Substitutions in a minibinder against ribosomal protein bS16

The target was small ribosomal subunit protein bS16 from Bacteroidota.

Target sequence: MAVKIRLQRHGSKKRPFYFIVVADARAPRDGKFIQKIGTYNPLGQPTAVQLDRQKALDWLQKGAQPTDTVRKILSYKGVLYLKHLLRGVSLGLFDEATAMSKFQKWHEEHEGSIRKKQEEAARARRPRKPMAPRRTEQKEEGN

Starting minibinder sequence: FEDFLRRYRRLLREGMDRRMLRYLEEMLDDYMFLIENGVDDFPVEEFREFTEMILEILERREEERRRRQ

Predicted complex (target, then binder):
């Protein structure tokens, strides 16, 4: 029996919102599921993901197959990295202290990247102020 | 990434433990997925560094095994 981790659409037609769910591969995409492990809001500023990392890890270790979109989400939340770290410990390649140190470093750098994106999003949504093109911006990548 | 694949294939030919090869194989599959699907550069870079570390560990263990034989 194949088990998948996939997105289940909720919300309205113009404001989609997704549950991240574990479901039998034979079940309809938007039908019954075994367990909800998180949420994904693509319209958030920045895009919002809530994920139970431990539940995601447990299902991946049992052989659950994430869809491509979920696989990207798992990468973004560090679950794929943590999976390989813990498995390396299990195989005796390095100790748990090393694995946790590497994950902590990843987490701190990831939080920095998210904070930067949040600051940019907040600037773009500032209340009505005179737009002063006198700011010298060499090049903006279309943030 | 081609370098990682070449090193993986060498370890496979040398008869490294199946569990270690499976681990490395799954790691390389995730790495290739991240590159091909345009995931944020930060996760890709950290994953590259980790993959390199694992390959170095496994290559050293295989080298030591051959010298003990």
């Amino acid at each position: 029996m194949a088990v998948k981790i996939r997105l289940q659409r909720h919300g309205s037609k113009k404001r989609p919102f997704y549950f991240i769910v574990v479901a039998d591969a034979r079940a309809p995409r938007d039908g019954k599921f075994i367990q909800k492990i998180g949420t994904y809001n693509p319209l958030g500023q920045p895009t919002a993901v809530q994920l139970d990392r431990q539940k995601a890890l447990d299902w991946l270790q049992k052989g659950a197959q994430p869809t491509d979109t979920v696989r990207k989400i798992l990468s973004y939340k560090g679950v794929l990295y943590l999976k390989h770290l813990l498995r390396g410990v299990s195989l005796g390649l390095f100790d748990e202290a090393t694995a946790m140190s590497k994950f902590q470093k990843w987490h701190e750098e990831h939080e920095g990247s998210i904070r930067k994106k949040q600051e940019e999003a907040a600037r773009a949504r500032r209340p009505r102020k005179p737009m002063a093109p006198r700011r010298t911006e060499q090049k903006e990548e279309g943030n | 990434f081609e370098d990682f694949l070449r090193r993986y294939r060498r370890l496979l030919r040398e008869g490294m433990d199946r569990r270690m090869l499976r681990y490395l194989e799954e790691m390389l599959d995730d790495y290739m997925f991240l590159i091909e699907n345009g995931v944020d550069d930060f996760p890709v870079e950290e994953f590259r560094e980790f993959t390199e570390m694992i390959l170095e560990i496994l290559e050293r263990r295989e080298e030591e095994r051959r010298r003990r034989q």

All structures and outcomes here were computed rather than measured, so every effect on binding is a prediction.

The first trial changed binder Phe47 to Tyr and Phe50 to Tyr, and predicted binding went down sharply. In the starting design, these residues of helix 3 lay against target Tyr81 and His84, with Phe50 also reaching target Leu85, Phe94 and Lys102. The variant could not be placed reliably on the target. An added hydroxyl may have been hard to accommodate in this largely nonpolar patch, but the trial did not show which position was responsible. The starting design remained the running best.

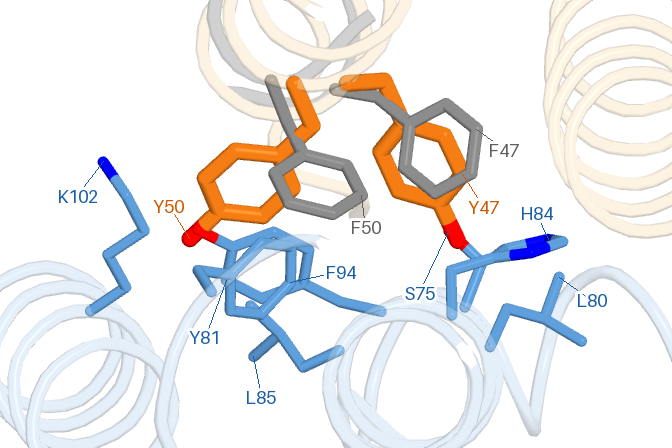
Phe47 to Tyr and Phe50 to Tyr are overlaid on the earlier pose, with old side chains in gray, new ones in orange and target residues, including Tyr81, His84 and Phe94, in blue. Throughout, dashed lines are the polar contacts of just the one model drawn; the discussion ignores those that don't recur across predictions.

In the second trial, binder Phe33 to Ile was predicted to reduce affinity compared with the running best. The phenyl ring, on helix 2, had rested against target Asp68, Arg71 and Lys72, whereas Ile reached only Arg71. A broad ring probably covered the long aliphatic stems of Arg and Lys better than a short, branched side chain could. The substitution was dropped.

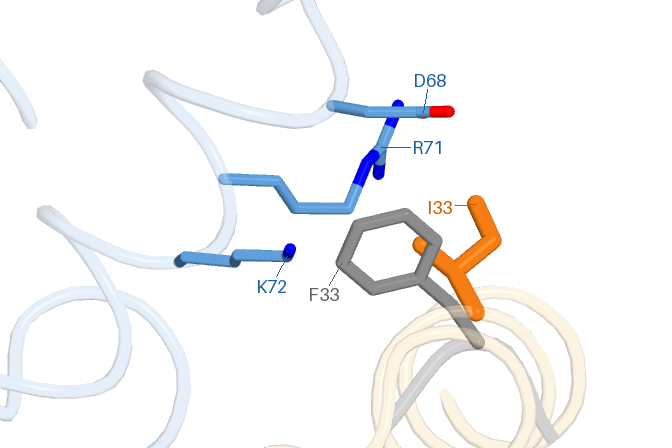
Phe33 to Ile is shown with target Asp68, Arg71 and Lys72.

The third trial changed binder Met20 to Gly, and modelled binding was impaired. Met20, on helix 2, had lain against target Leu91 and Leu93, while Gly made no lasting contact. Nearby, binder Arg19 lost target Leu91, and binder Tyr23 lost its contacts with target His84. The missing hydrophobic side chain and the low helix propensity of glycine may both have contributed. Met20 was retained.

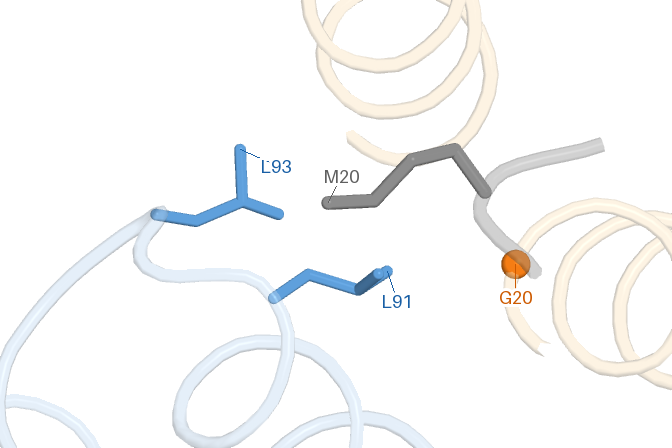
Met20 to Gly is shown with target Leu91 and Leu93.

With binder Met27 to His, the fourth trial, the complex was predicted to be about as stable as before. Both side chains sat against target His84 from helix 2, which suggested that this contact could accept a more polar ring. With no clear gain, the substitution was not carried forward.

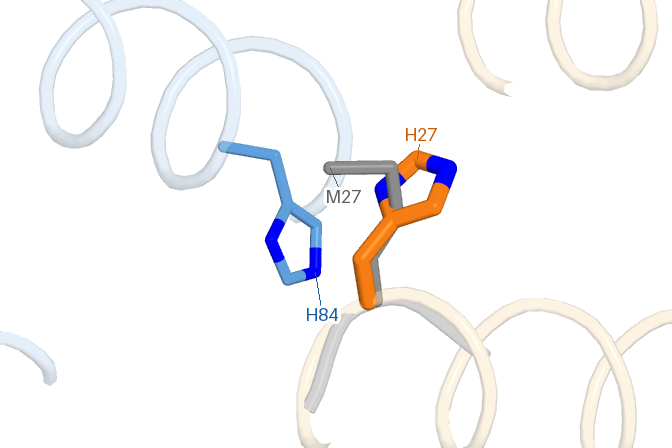
Met27 to His is shown beside target His84.

For the fifth trial, our model suggested that binder Phe33 to Gln with Asp40 to Glu hindered recognition of the target. Gln33 formed a hydrogen bond to target Arg71 in place of the ring's wider packing, and binder Asp29 lost its salt bridge to that arginine. Loop position 40 had no persistent target contact as either Asp or Glu. The contacts pointed toward loss of the ring, although the two substitutions were not separated. Neither was kept.

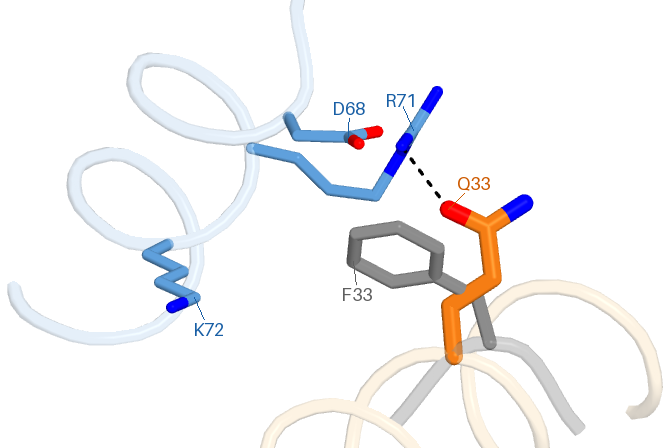
Phe33 to Gln is shown with target Asp68, Arg71 and Lys72.

In the sixth trial, Met20 to Glu in the binder was expected to lower affinity greatly. No dependable bound arrangement emerged, so the new contacts were unknown. The substitution put a carboxylate where Met had met target Leu91 and Leu93, and leucines offer nothing to compensate a charge for losing its water. Together with the Gly result, this suggested a need for a hydrophobic side chain, and Met20 stayed.

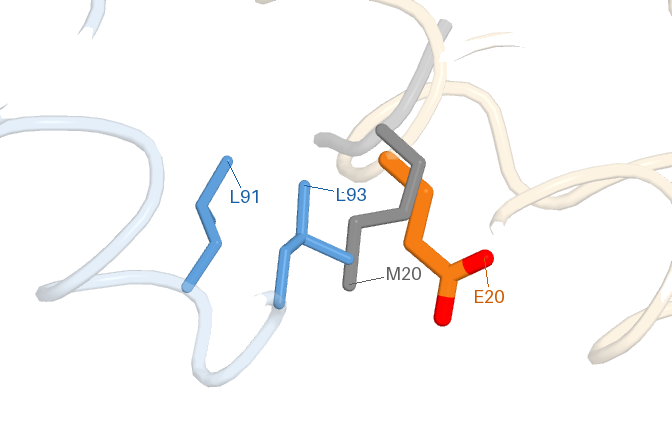
Met20 to Glu is overlaid on the earlier pose beside target Leu91 and Leu93.

The seventh trial changed binder Tyr23 to Gln, and predicted binding fell steeply. From helix 2, Tyr23 had nestled among target His84, Arg87, Gly88, Leu91 and Leu93 and formed a hydrogen bond to the His84 backbone. The variant's position on the target was uncertain. Gln can form hydrogen bonds, but it probably could not replace the broad surface of the aromatic ring. Tyr23 was retained.

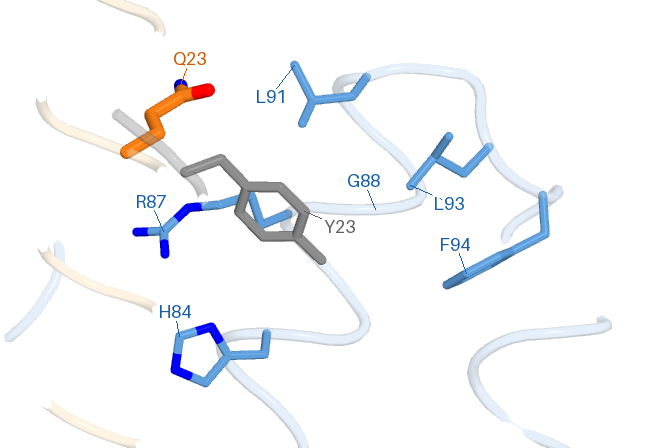
Tyr23 to Gln is shown with target His84, Arg87, Gly88, Leu91, Leu93 and Phe94.

In the eighth trial, binder Phe50 to Leu with Ile54 to Val was predicted to enhance affinity compared with the running best. Leu50 kept the contacts with target Tyr81, His84, Leu85 and Phe94 but no longer reached Lys102. Val54, also on helix 3, only grazed target Leu93 and Phe94, against which Ile had packed. Elsewhere, binder Leu34, Asp41 and Pro43 gained contacts with target Ser75, Tyr76 and Tyr81, respectively, while binder Phe42 left target Trp106 and His110. Smaller hydrophobic side chains may have let the binder settle differently, though neither substitution could be credited alone. Both entered the new running best.

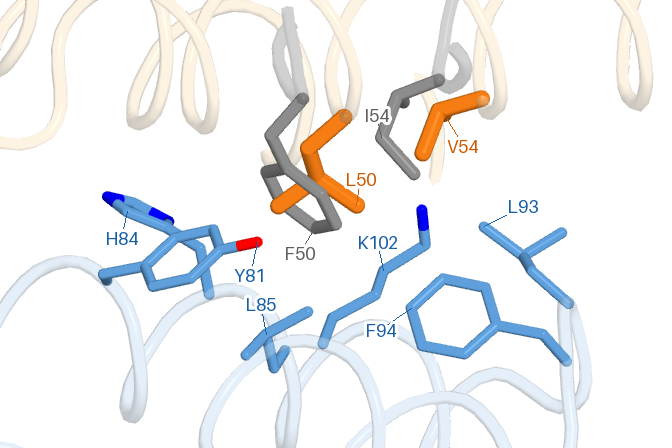
Phe50 to Leu and Ile54 to Val are shown with target Tyr81, His84, Leu85, Leu93, Phe94 and Lys102.

The ninth trial combined binder Glu26 to Asp with Phe47 to Tyr, and modelled binding was essentially unchanged. Asp26, on helix 2, preserved the salt bridge to target Arg87. Tyr47 stayed against target Tyr81 and His84 but lost Leu80. This tolerance made Tyr50 the likelier cause of the first trial's result, although the surrounding sequence now differed. Neither substitution was adopted.

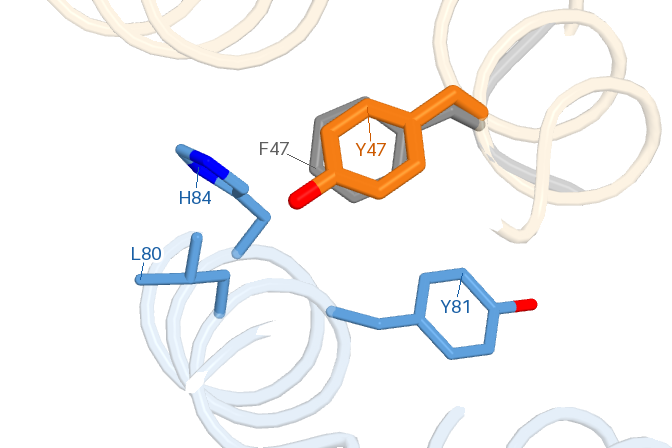
Phe47 to Tyr is shown with target Leu80, Tyr81 and His84.

When the binder acquired Glu26 to Ser in the tenth trial, the predicted complex was about as stable as before. Ser gave up the salt bridge to target Arg87 and only brushed target Lys83 and His84. That ion pair apparently contributed little, as is common when water competes for the charges. The running best kept Glu26.

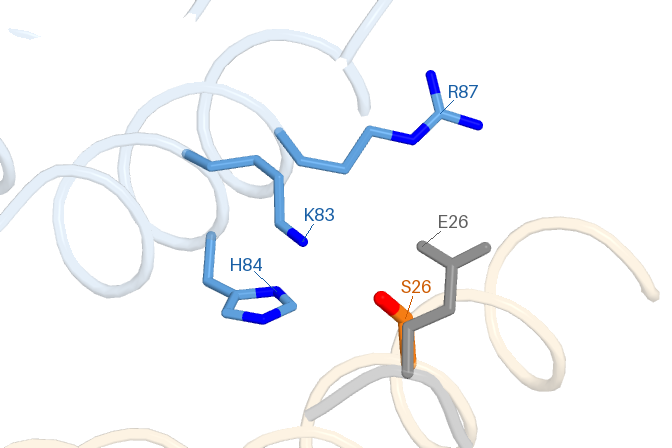
Glu26 to Ser is shown with target Lys83, His84 and Arg87.

For the eleventh trial, our model suggested that binder Met27 to Ala with Arg61 to Ala hindered recognition. Ala27 scarcely reached target His84, and Ala61, on helix 3, lost the hydrogen bond that Arg had made to the backbone of target Gly92. Binder Tyr23 also lost its hydrogen bonds to the target backbone at His84 and Gly88, and binder Met20 lost target Leu93. Either truncation, or both, could have loosened this region. The pair was discarded.

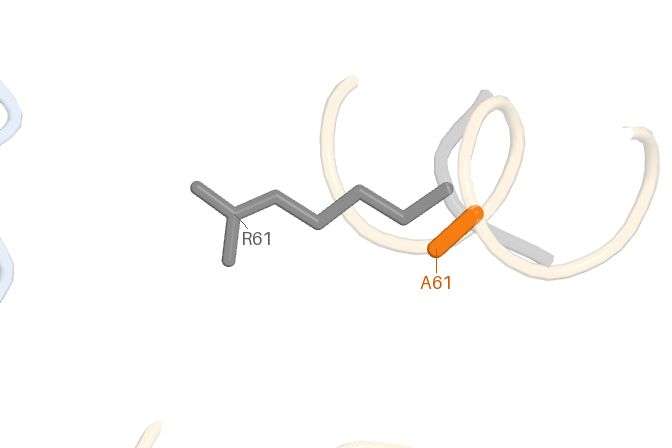
Arg61 to Ala is shown with the old binder overlaid on the new pose and no target residue near enough to draw.

In the twelfth trial, Leu50 to Gln in the binder was expected to lower affinity by a large margin. Gln formed a hydrogen bond to the backbone of target His84 and lay against target Leu93 and Phe94, but gave up the packing with Tyr81, His84 and Leu85. Binder Met20 and Tyr23 lost contacts too. The new hydrogen bond probably did not repay the cost of placing an amide among nonpolar groups. Leu50 stayed.

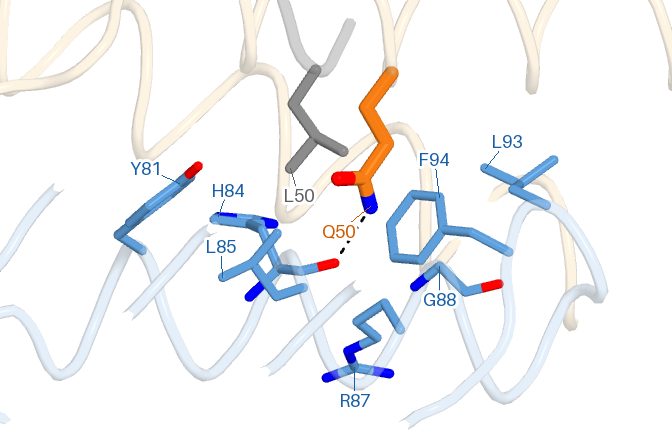
Leu50 to Gln is shown among target residues including Tyr81, His84, Leu85, Leu93 and Phe94.

The thirteenth trial changed binder Phe47 to Gln, and predicted binding stayed roughly where it was. Phe had rested on target Leu80, Tyr81 and His84, whereas Gln made only glancing contact with Tyr81 and His84. Despite its packing, this ring seemed dispensable, in contrast to the hydrophobic residue one helical turn away at binder position 50. The substitution was not taken up.

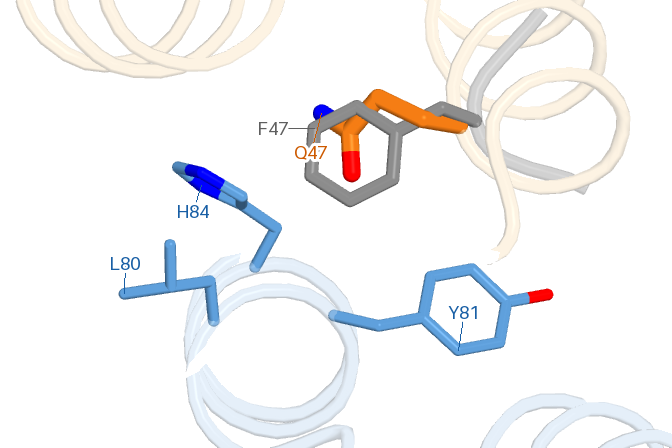
Phe47 to Gln is shown with target Leu80, Tyr81 and His84.

In the fourteenth trial, binder Phe42 to Asp was predicted to enhance affinity compared with the running best. In that design, Phe42 sat in the loop between helices 2 and 3 and hardly met target Ser75. Asp formed hydrogen bonds to Ser75 and to the backbone of target Tyr76, and binder Asp30 gained packing against target His84. The benefit likely came from exchanging an underused hydrophobic ring for a short acceptor suited to the nearby polar groups. Asp42 joined the running best.

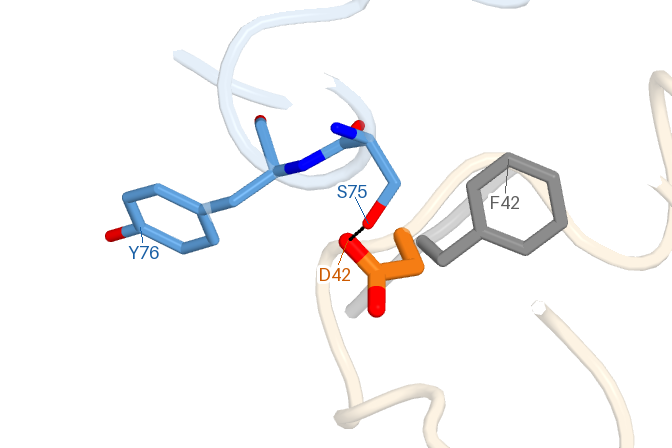
Phe42 to Asp is shown with target Ser75 and Tyr76.

The fifteenth trial changed binder Asp30 to Tyr, and modelled binding was severely impaired. From helix 2, Asp30 had formed salt bridges with target Arg71 and Lys83 and a hydrogen bond to target His84. The variant had no reliable placement on the target. A bulky neutral ring presumably left this basic cluster without its countercharge and may also have crowded it. Asp30 was retained.

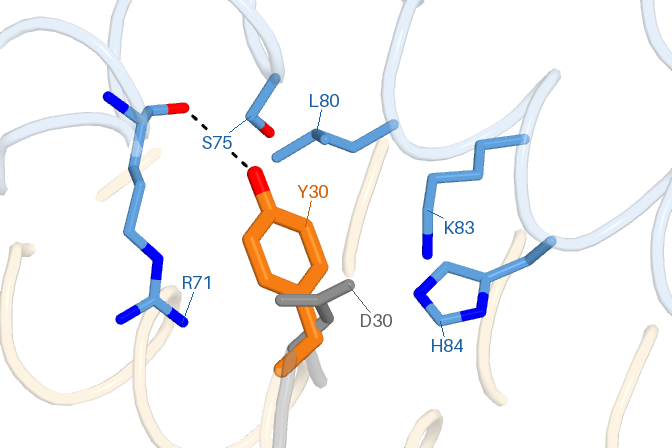
Asp30 to Tyr is shown with target Arg71, Ser75, Leu80, Lys83 and His84.

With binder Leu34 to Ala and Asp41 to Pro, the sixteenth trial, the complex was predicted to be about as stable as before. Ala34, on helix 2, kept only a trace of the contact with target Ser75. In the loop, Asp41 had made a backbone hydrogen bond to target His110, a hydrogen bond to Ser113 and a salt bridge to Lys117, whereas Pro leaned on target Tyr76 and His110. Those polar contacts may have mattered little, or new packing, including binder Val39 against target Ser75, may have offset their loss. Neither substitution was kept.

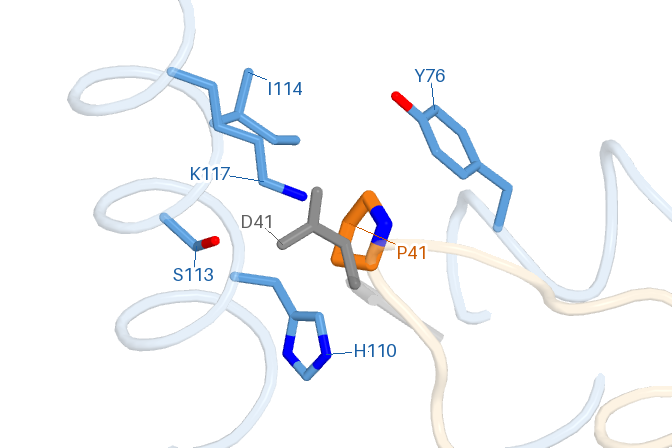
Asp41 to Pro is shown with target Tyr76, His110, Ser113, Ile114 and Lys117.

For the seventeenth trial, our model suggested that binder Asp30 to Phe strongly hindered recognition. As with Tyr, the bound arrangement was too uncertain to interpret. Phe could supply neither the charge that paired with target Arg71 and Lys83 nor the hydrogen bond to target His84. Since both replacements were large and neutral, the effects of lost charge and added bulk remained entangled. Asp30 again stayed.

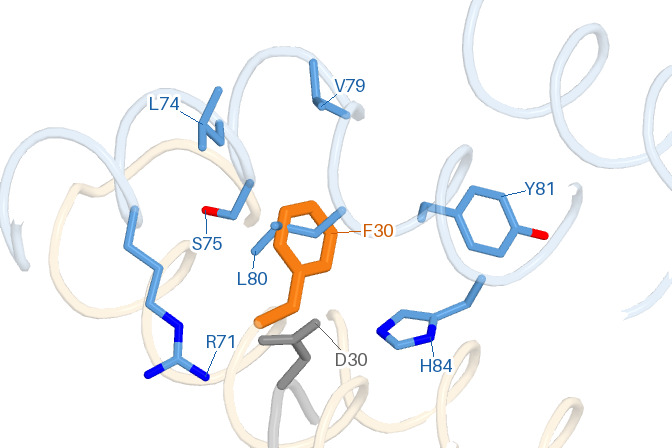
Asp30 to Phe is overlaid on the earlier pose near target residues including Arg71, Ser75, Leu80 and His84.

In the eighteenth trial, Met27 to Ile in the binder was expected to raise affinity. Ile lay against target His84 as Met had, and binder Asp30 lost its packing against that histidine while keeping the hydrogen bond. These contacts did not explain the gain. Ile27 was carried forward.

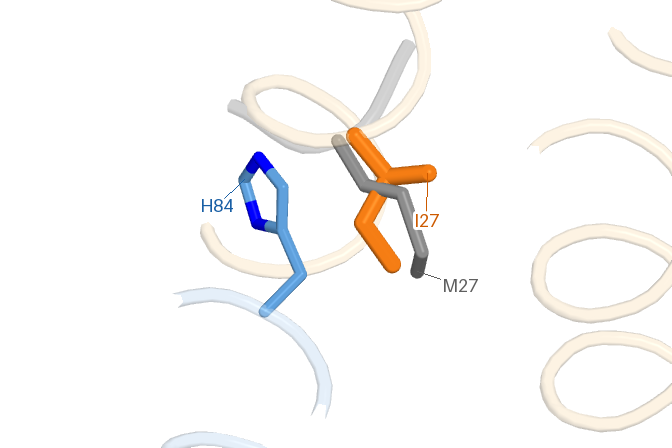
Met27 to Ile is shown beside target His84.

The best design overall carried Met27 to Ile, Phe42 to Asp, Phe50 to Leu and Ile54 to Val. It was predicted to bind far better than the starting design, and its interface was modelled with confidence.

Final sequence: FEDFLRRYRRLLREGMDRRMLRYLEEILDDYMFLIENGVDDDPVEEFRELTEMVLEILERREEERRRRQ

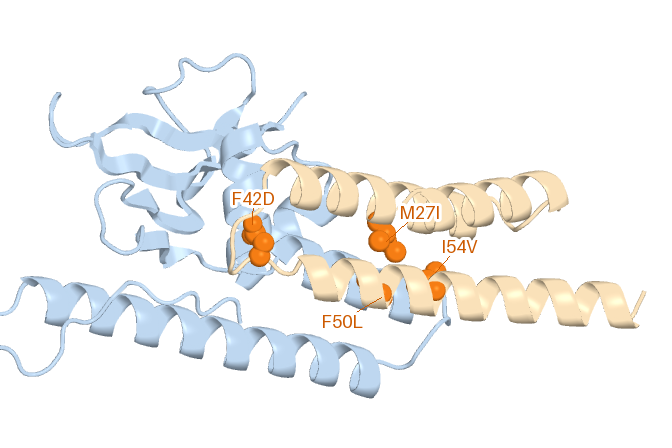
The whole final complex is shown with the target in pale blue, the binder in pale orange and the side chains that differ from the start as orange spheres.

Taken together, the predictions favored a binder that covered the target's surface from His84 to Phe94 with hydrophobic side chains and met the neighboring polar groups with short acids. On the binder, this meant Met20 against target Leu91 and Leu93, Tyr23 for its ring and its hydrogen bonds to the target backbone, and a nonpolar residue at position 50, with Leu preferred when paired with Val54. Binder Asp30 suited target Arg71, Lys83 and His84, and binder Asp42 suited target Ser75 and Tyr76. The predictions also favored binder Phe33 across target Arg71 and Lys72, and Ile over Met at binder position 27.

Binder positions 26 and 47 tolerated the changes tried, as did 34 and 41 when changed together. The predictions weighed most heavily against aromatic residues at position 30, Glu at 20, Gln at 23 or 50, and paired tyrosines at 47 and 50. They also disfavored Gly at 20, giving up the ring at 33, and shortening both 27 and 61 to Ala.